User: The target is a bacterial DUF6922 domain-containing protein: MQPIKFNKKLFWDYEISEDDLKKEDFLIFYISKVLNNGTLKDVLEIPIELIEKYIDRLNLSSRVRKFWEWYLRMR

The starting nanobody, numbered sequentially, is: DVQLVESGGGLVQPGGSLRLSCAASGRTISDYATGWFRQAPGKEREFVVAIILYFSIDDAVSLEGRFTISRDNAKNTVYLQINSLRPEDTAVYYCASPGRPYSIRPYREESMKYWGQGTLVTVSS

Backbone model:
Amino acid sequence: MQPIKFNKKLFWDYEISEDDLKKEDFLIFYISKVLNNGTLKDVLEIPIELIEKYIDRLNLSSRVRKFWEWYLRMR
Amino acid sequence: DVQLVESGGGLVQPGGSLRLSCAASGRTISDYATGWFRQAPGKEREFVVAIILYFSIDDAVSLEGRFTISRDNAKNTVYLQINSLRPEDTAVYYCASPGRPYSIRPYREESMKYWGQGTLVTVSS
């Protein structure tokens, strides 16, 4: 699986450690932030399999959640 | 004992591409960070990019997205794809890994315990 290219700019206001990058809870937080606030390029770095795996645990805005839940059902 | 062996270096023309390999033995690469460093003639060794579980870390501004790291867990190997090569990319490239699974910073030379021998990349001018 291709690694997700970490976008430091999206997290400029956070103190993020190397240990955080190894945690599942951080991965979920990162995906949520990207899907809510990231660019298309950032979104395309996220494997769809991870979005599907974590969809129920992601903290998404209503509009973003509706889109991704619809997309995952359709595919 | 942990060993890292780089390969894939060579002479290339500007604008070309190379794929470097870092084959590991004595540990499972998916459990540890792996970083690439480079040292140009007369310069200090510098961080290029690292892979940490789900993420890759680089200095996107200075590298302009030309360096892509990946891994193949079945072959216990990490790869560095270098695109749009420039003469200033000429250097010996090293892969490195920390001594513990949750070591401090993979992009700091001081955090790395195991180093490969290096592979030379020469970009003609």

Model: All structures and binding changes here are computed predictions, not experimental observations.

User: The first candidate is S56→D in the nanobody's CDR2. S56 rests against target P3 and forms backbone hydrogen bonds with target I4 and F6.

Model: Predicted affinity decreases sharply, and no reliable pose emerges. A carboxylate may be costly to shield from water beside those paired backbones.

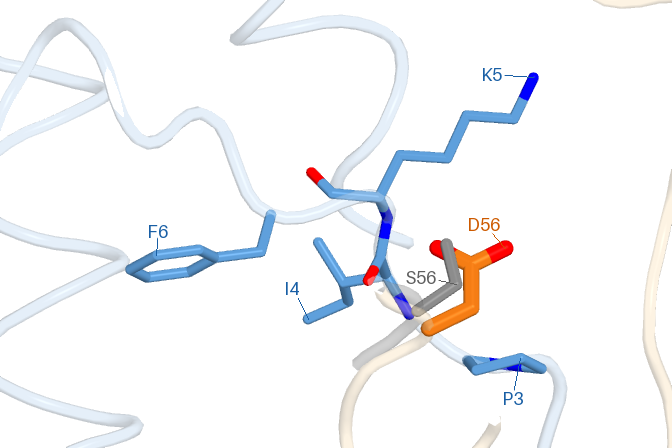
S56→D near target P3, I4, K5 and F6, with the old side chain gray, the new one orange and target residues blue. Throughout, dashed lines are the polar contacts of just the one model drawn; some don't hold up in repeat predictions, and the text doesn't count them.

User: What about Y54→F + F55→W in CDR2? Y54 touches target M1 and L27 and bonds to I4 backbone to backbone. F55 nestles among target I4, F6, L21, F26, L27 and Y30.

Model: The pair is predicted to be very harmful, leaving the pose uncertain. Tryptophan might overfill that hydrophobic pocket, though either swap could be responsible.

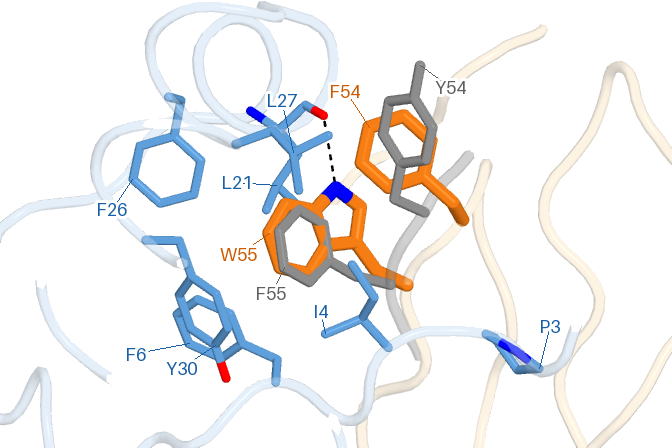
Y54→F + F55→W with target I4, F6, L21, F26, L27 and Y30.

User: And P101→V in CDR3, where proline grazes target K22?

Model: Predicted affinity increases, making this the reference. V101 lies against target E18, perhaps because removing proline's ring lets the loop settle differently.

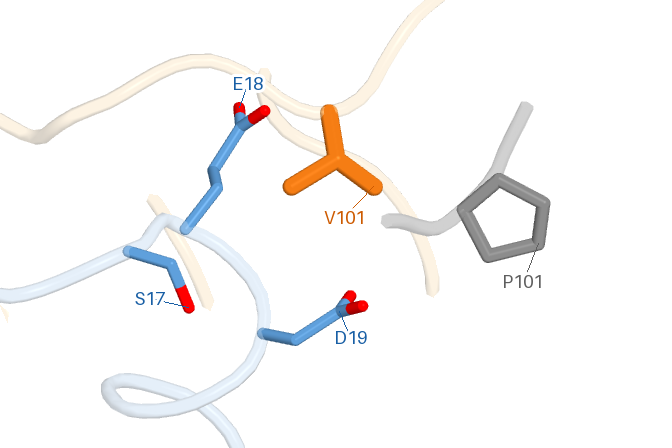
P101→V near target S17, E18 and D19, with the old binder overlaid on the new pose.

User: Next is V101→P + Y107→F. Both CDR3 residues touch target E18, and Y107 also hydrogen-bonds to it.

Model: This brings a large decrease in predicted affinity. Neither new residue keeps steady target contact. Undoing the valine and removing the tyrosine hydroxyl probably loosen the hold on E18.

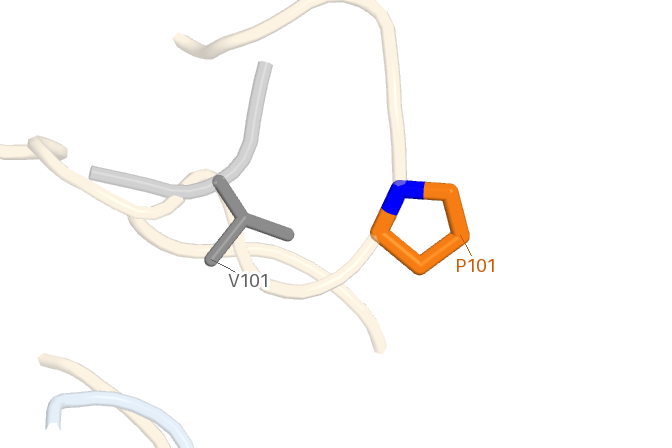
V101→P, with the old binder overlaid on the new pose and no target residue close enough to draw.

User: How about F55→Y + S56→A + D58→N + V101→P? F55 fills the pocket, S56 pairs with the target backbone, and V101 touches target E18. D58 forms a salt bridge with target K5 and a backbone hydrogen bond to K8.

Model: Together they are predicted to be highly harmful, with no dependable pose. Burying a hydroxyl and neutralizing D58 are plausible costs, but neither is isolated.

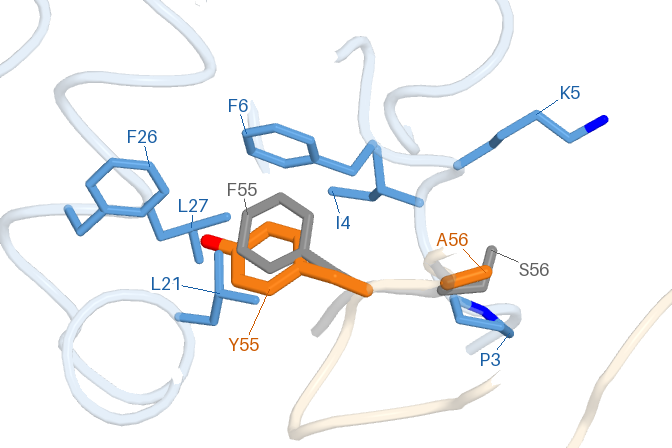
F55→Y and S56→A overlaid on the earlier pose, near target I4, F6, L21 and F26.

User: What does Y54→F do alone? Here the tyrosine touches target L27 and bonds to I4 through its backbone.

Model: Predicted affinity decreases steeply, and the pose becomes unreliable. Only a hydroxyl is removed, and the known contacts don't explain the loss.

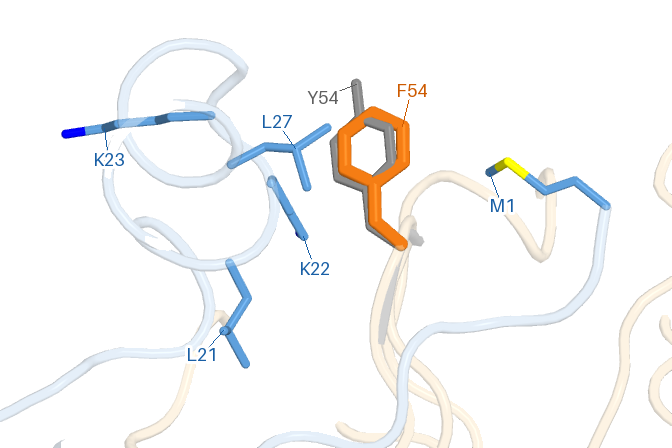
Y54→F near target M1, L21, K22, K23 and L27.

User: Consider S56→A + P98→E + V101→P + K113→A. S56 meets target P3, I4 and F6. In CDR3, P98 brushes target E18, V101 leans on it, and K113 has no lasting contact.

Model: The set is predicted to be very harmful. A56 keeps serine's contacts, but the other three make no steady ones. Nanobody D31 loses its backbone hydrogen bond to target K22, and nanobody I52 leaves E18, suggesting a weaker grip on that helix.

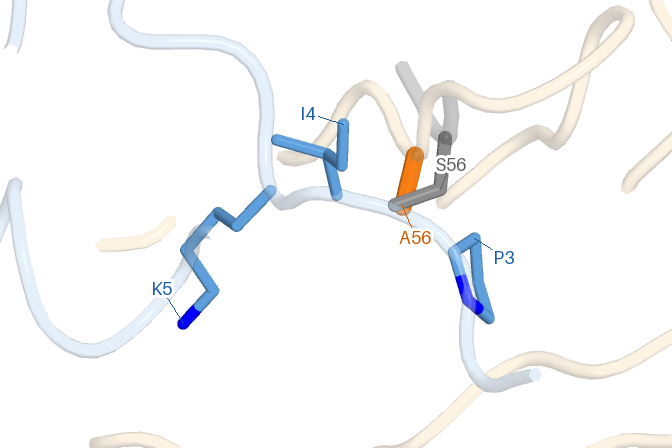
S56→A beside target P3, I4 and K5.

User: And Y54→E + F55→W? These residues cover target L27 and the pocket, with Y54 also bonding to target I4.

Model: Again predicted affinity decreases greatly, without a trustworthy pose. A charge beside leucine and a larger ring in the pocket could each be unfavorable.

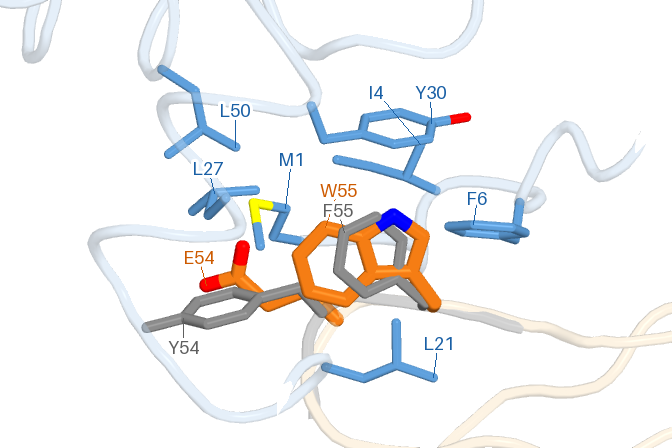
Y54→E + F55→W overlaid on the earlier pose, near target M1, I4, F6, L21, L27 and Y30.

User: What about P98→A, given proline's light contact with target E18?

Model: It is predicted to be strongly harmful, and the pose is unresolved. So faint a contact doesn't account for that; the loop's shape may change.

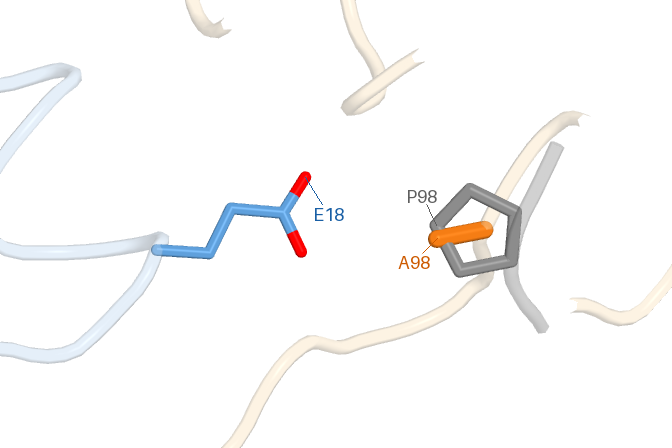
P98→A beside target E18.

User: Suppose F55→M replaces the ring sitting among target I4, F6, L21, F26, L27 and Y30.

Model: Predicted affinity decreases heavily, with no credible pose. Methionine is hydrophobic, but its flexible chain probably cannot substitute for a flat ring among these aromatics.

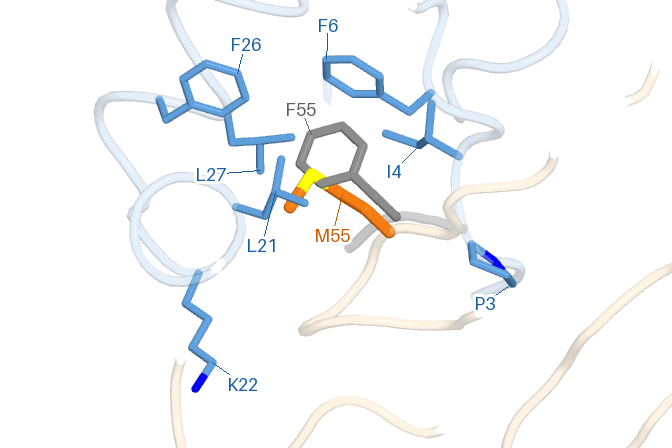
F55→M overlaid on the earlier pose, near target I4, F6, L21, F26 and L27.

User: Next comes L53→G + P98→E. L53, in CDR2, presses against target K22, while P98 skims target E18.

Model: The pair is predicted to be helpful and becomes the reference. E98 forms a salt bridge with K22, despite the like charge of nearby E18. G53 only brushes target L21 and K22, while nanobody Y54 gains a backbone bond with L21 and contact with K23. Glycine may let CDR2 sit closer, which could be why E98 finds a partner this time.

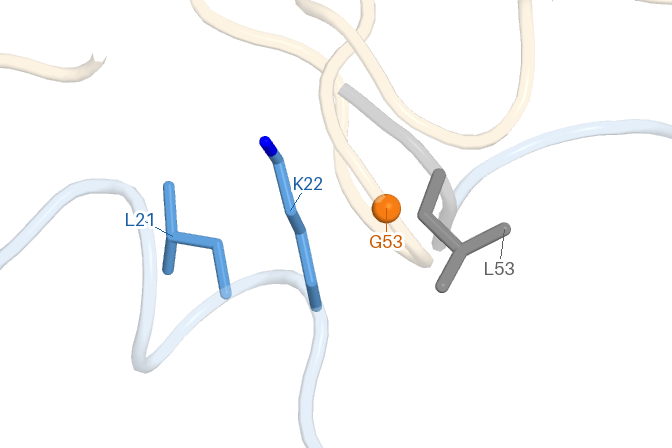
L53→G beside target L21 and K22.

User: And Y32→R + Y54→F? Y32, in CDR1, grazes target K22. Y54 now lies along target K22, K23, E24 and L27, with backbone bonds to I4 and L21.

Model: This is predicted to be harmless, with no clear gain, so the reference stays. F54 keeps all those contacts, R32 makes no steady ones, and nanobody E98 loses its salt bridge. Perhaps the broader contact at position 54 now makes its hydroxyl dispensable.

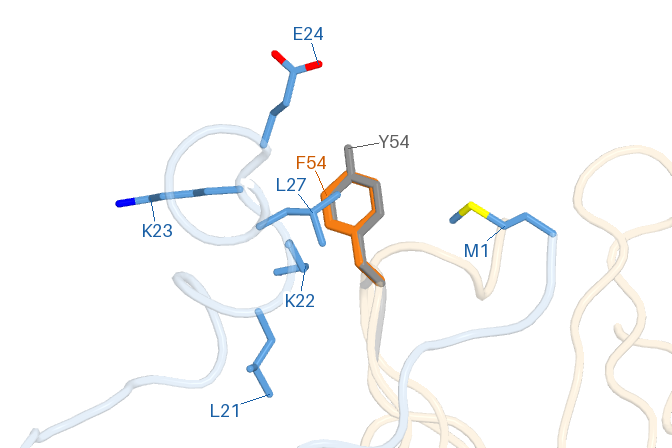
Y54→F near target L21, K22, K23, E24 and L27.

User: What about S56→Y + Y102→V + Y107→H + M112→Y? S56 retains its contacts with target P3, I4 and F6. In CDR3, Y102 brushes target S17 and E18, Y107 touches and hydrogen-bonds to E18, and M112 has no steady contact.

Model: Predicted affinity increases, and all four enter the reference. Y56 keeps the backbone bonds and spreads over target P3, I4 and K5. Nanobody Y54 gains contact with target M1, and I57 with target F6. V102 just grazes S17, while H107 and Y112 make no lasting contact. Broader CDR2 packing may outweigh the lost E18 bond, though no single swap can be credited.

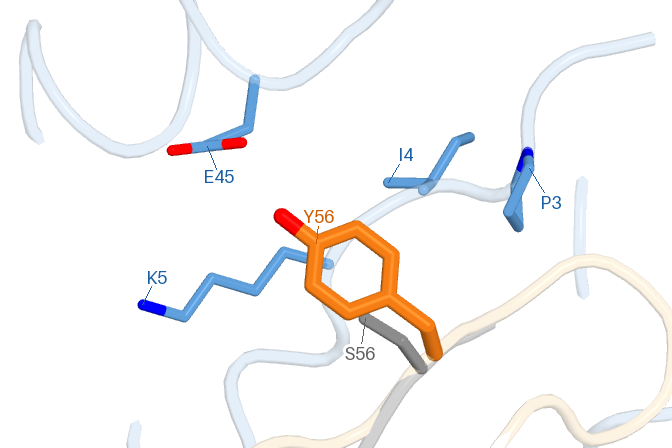
S56→Y near target P3, I4, K5 and E45.

User: How does F55→I fare, with phenylalanine still in the same pocket?

Model: A large decrease in affinity is predicted, and the pose is uncertain. Short, branched isoleucine probably fills the space poorly.

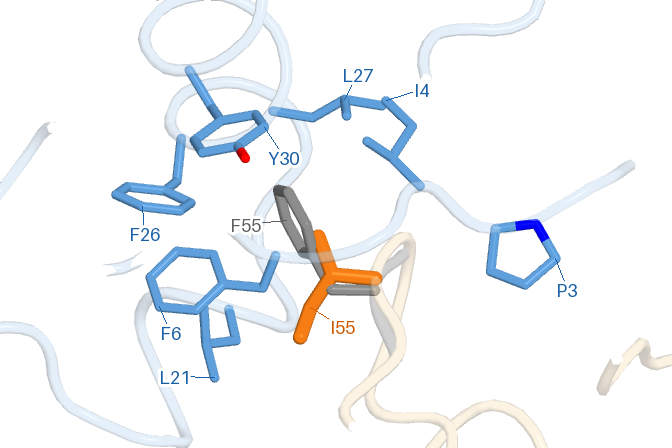
F55→I among target I4, F6, L21, F26, L27 and Y30.

User: And I104→L in CDR3? The isoleucine touches target F6, I16 and L21.

Model: This swap is predicted to be helpful and joins the reference. L104 keeps F6 and L21 and trades I16 for target E18. Branching farther from the backbone may fit this largely hydrophobic patch better.

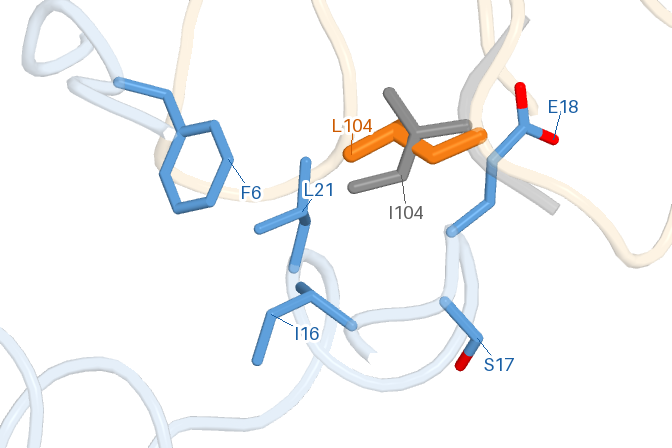
I104→L near target F6, I16, E18 and L21.

User: What about F55→G, at the residue contacting the pocket's aliphatic and aromatic walls?

Model: Predicted affinity decreases drastically, with no reliable pose. Without a side chain, the pocket is presumably left empty.

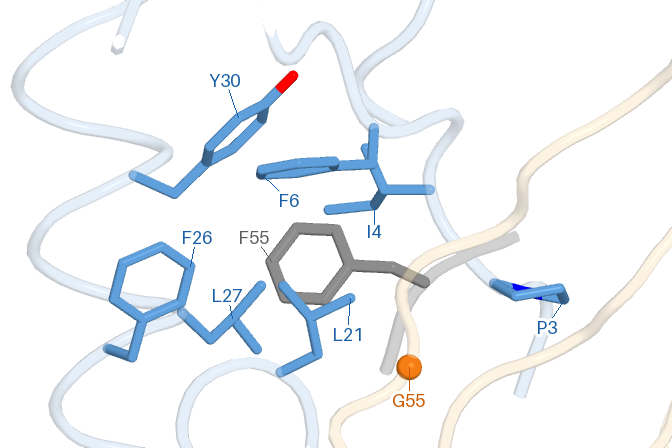
F55→G overlaid on the earlier pose, near target I4, F6, L21, F26, L27 and Y30.

User: Take Y54→F + F55→L + Y56→V + S103→H. Y54 spans target M1, K22 to E24 and L27, F55 occupies the pocket, and Y56 covers target P3 to K5. Both tyrosines make backbone bonds, while S103 in CDR3 has no steady contact.

Model: The combination is predicted to be very harmful and yields no dependable pose. Losing the ring at 55 would fit the earlier results, but the other swaps may contribute.

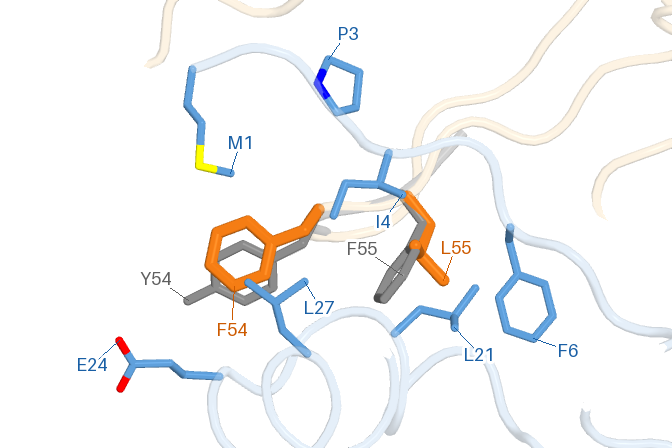
Y54→F and F55→L overlaid on the earlier pose, near target M1, I4, F6, L21 and L27.

User: Which design is best overall, and what does this target want?

Model: The best carries L53→G + S56→Y + P98→E + P101→V + Y102→V + I104→L + Y107→H + M112→Y. Its predicted affinity is far above the start's, and its modelled interface is confident: DVQLVESGGGLVQPGGSLRLSCAASGRTISDYATGWFRQAPGKEREFVVAIIGYFYIDDAVSLEGRFTISRDNAKNTVYLQINSLRPEDTAVYYCASEGRVVSLRPHREESYKYWGQGTLVTVSS

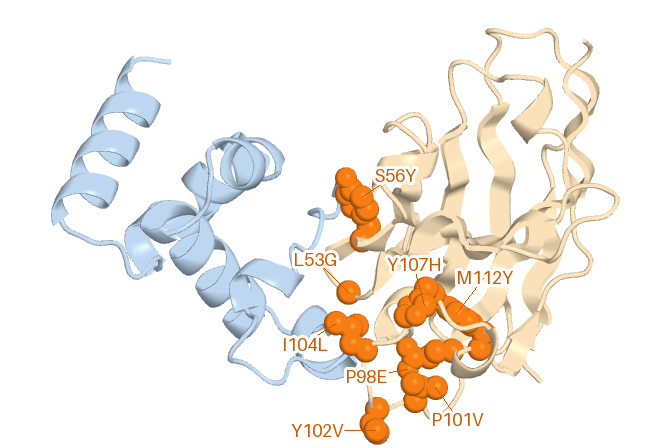
The final complex, with the target pale blue, the nanobody pale orange and side chains that differ from the start as orange spheres.

The predictions favor a CDR2 anchored by F55 in the pocket of target I4, F6, L21, F26, L27 and Y30. Flanking aromatics at 54 and 56 cover neighboring surface while their backbones bond to target I4, F6 and L21. Tyrosine is the safer choice at 54, since phenylalanine is tolerated in only one setting.

Around this core, they favor acidic D58 and E98 facing target K5 and K22, with G53 accompanying E98. In CDR3 they prefer valine to proline at 101, and leucine at 104 against target F6 and L21.

They argue against aspartate at 56, alanine at 98 and, most consistently, replacing F55: every candidate that does so is predicted to bind far more weakly.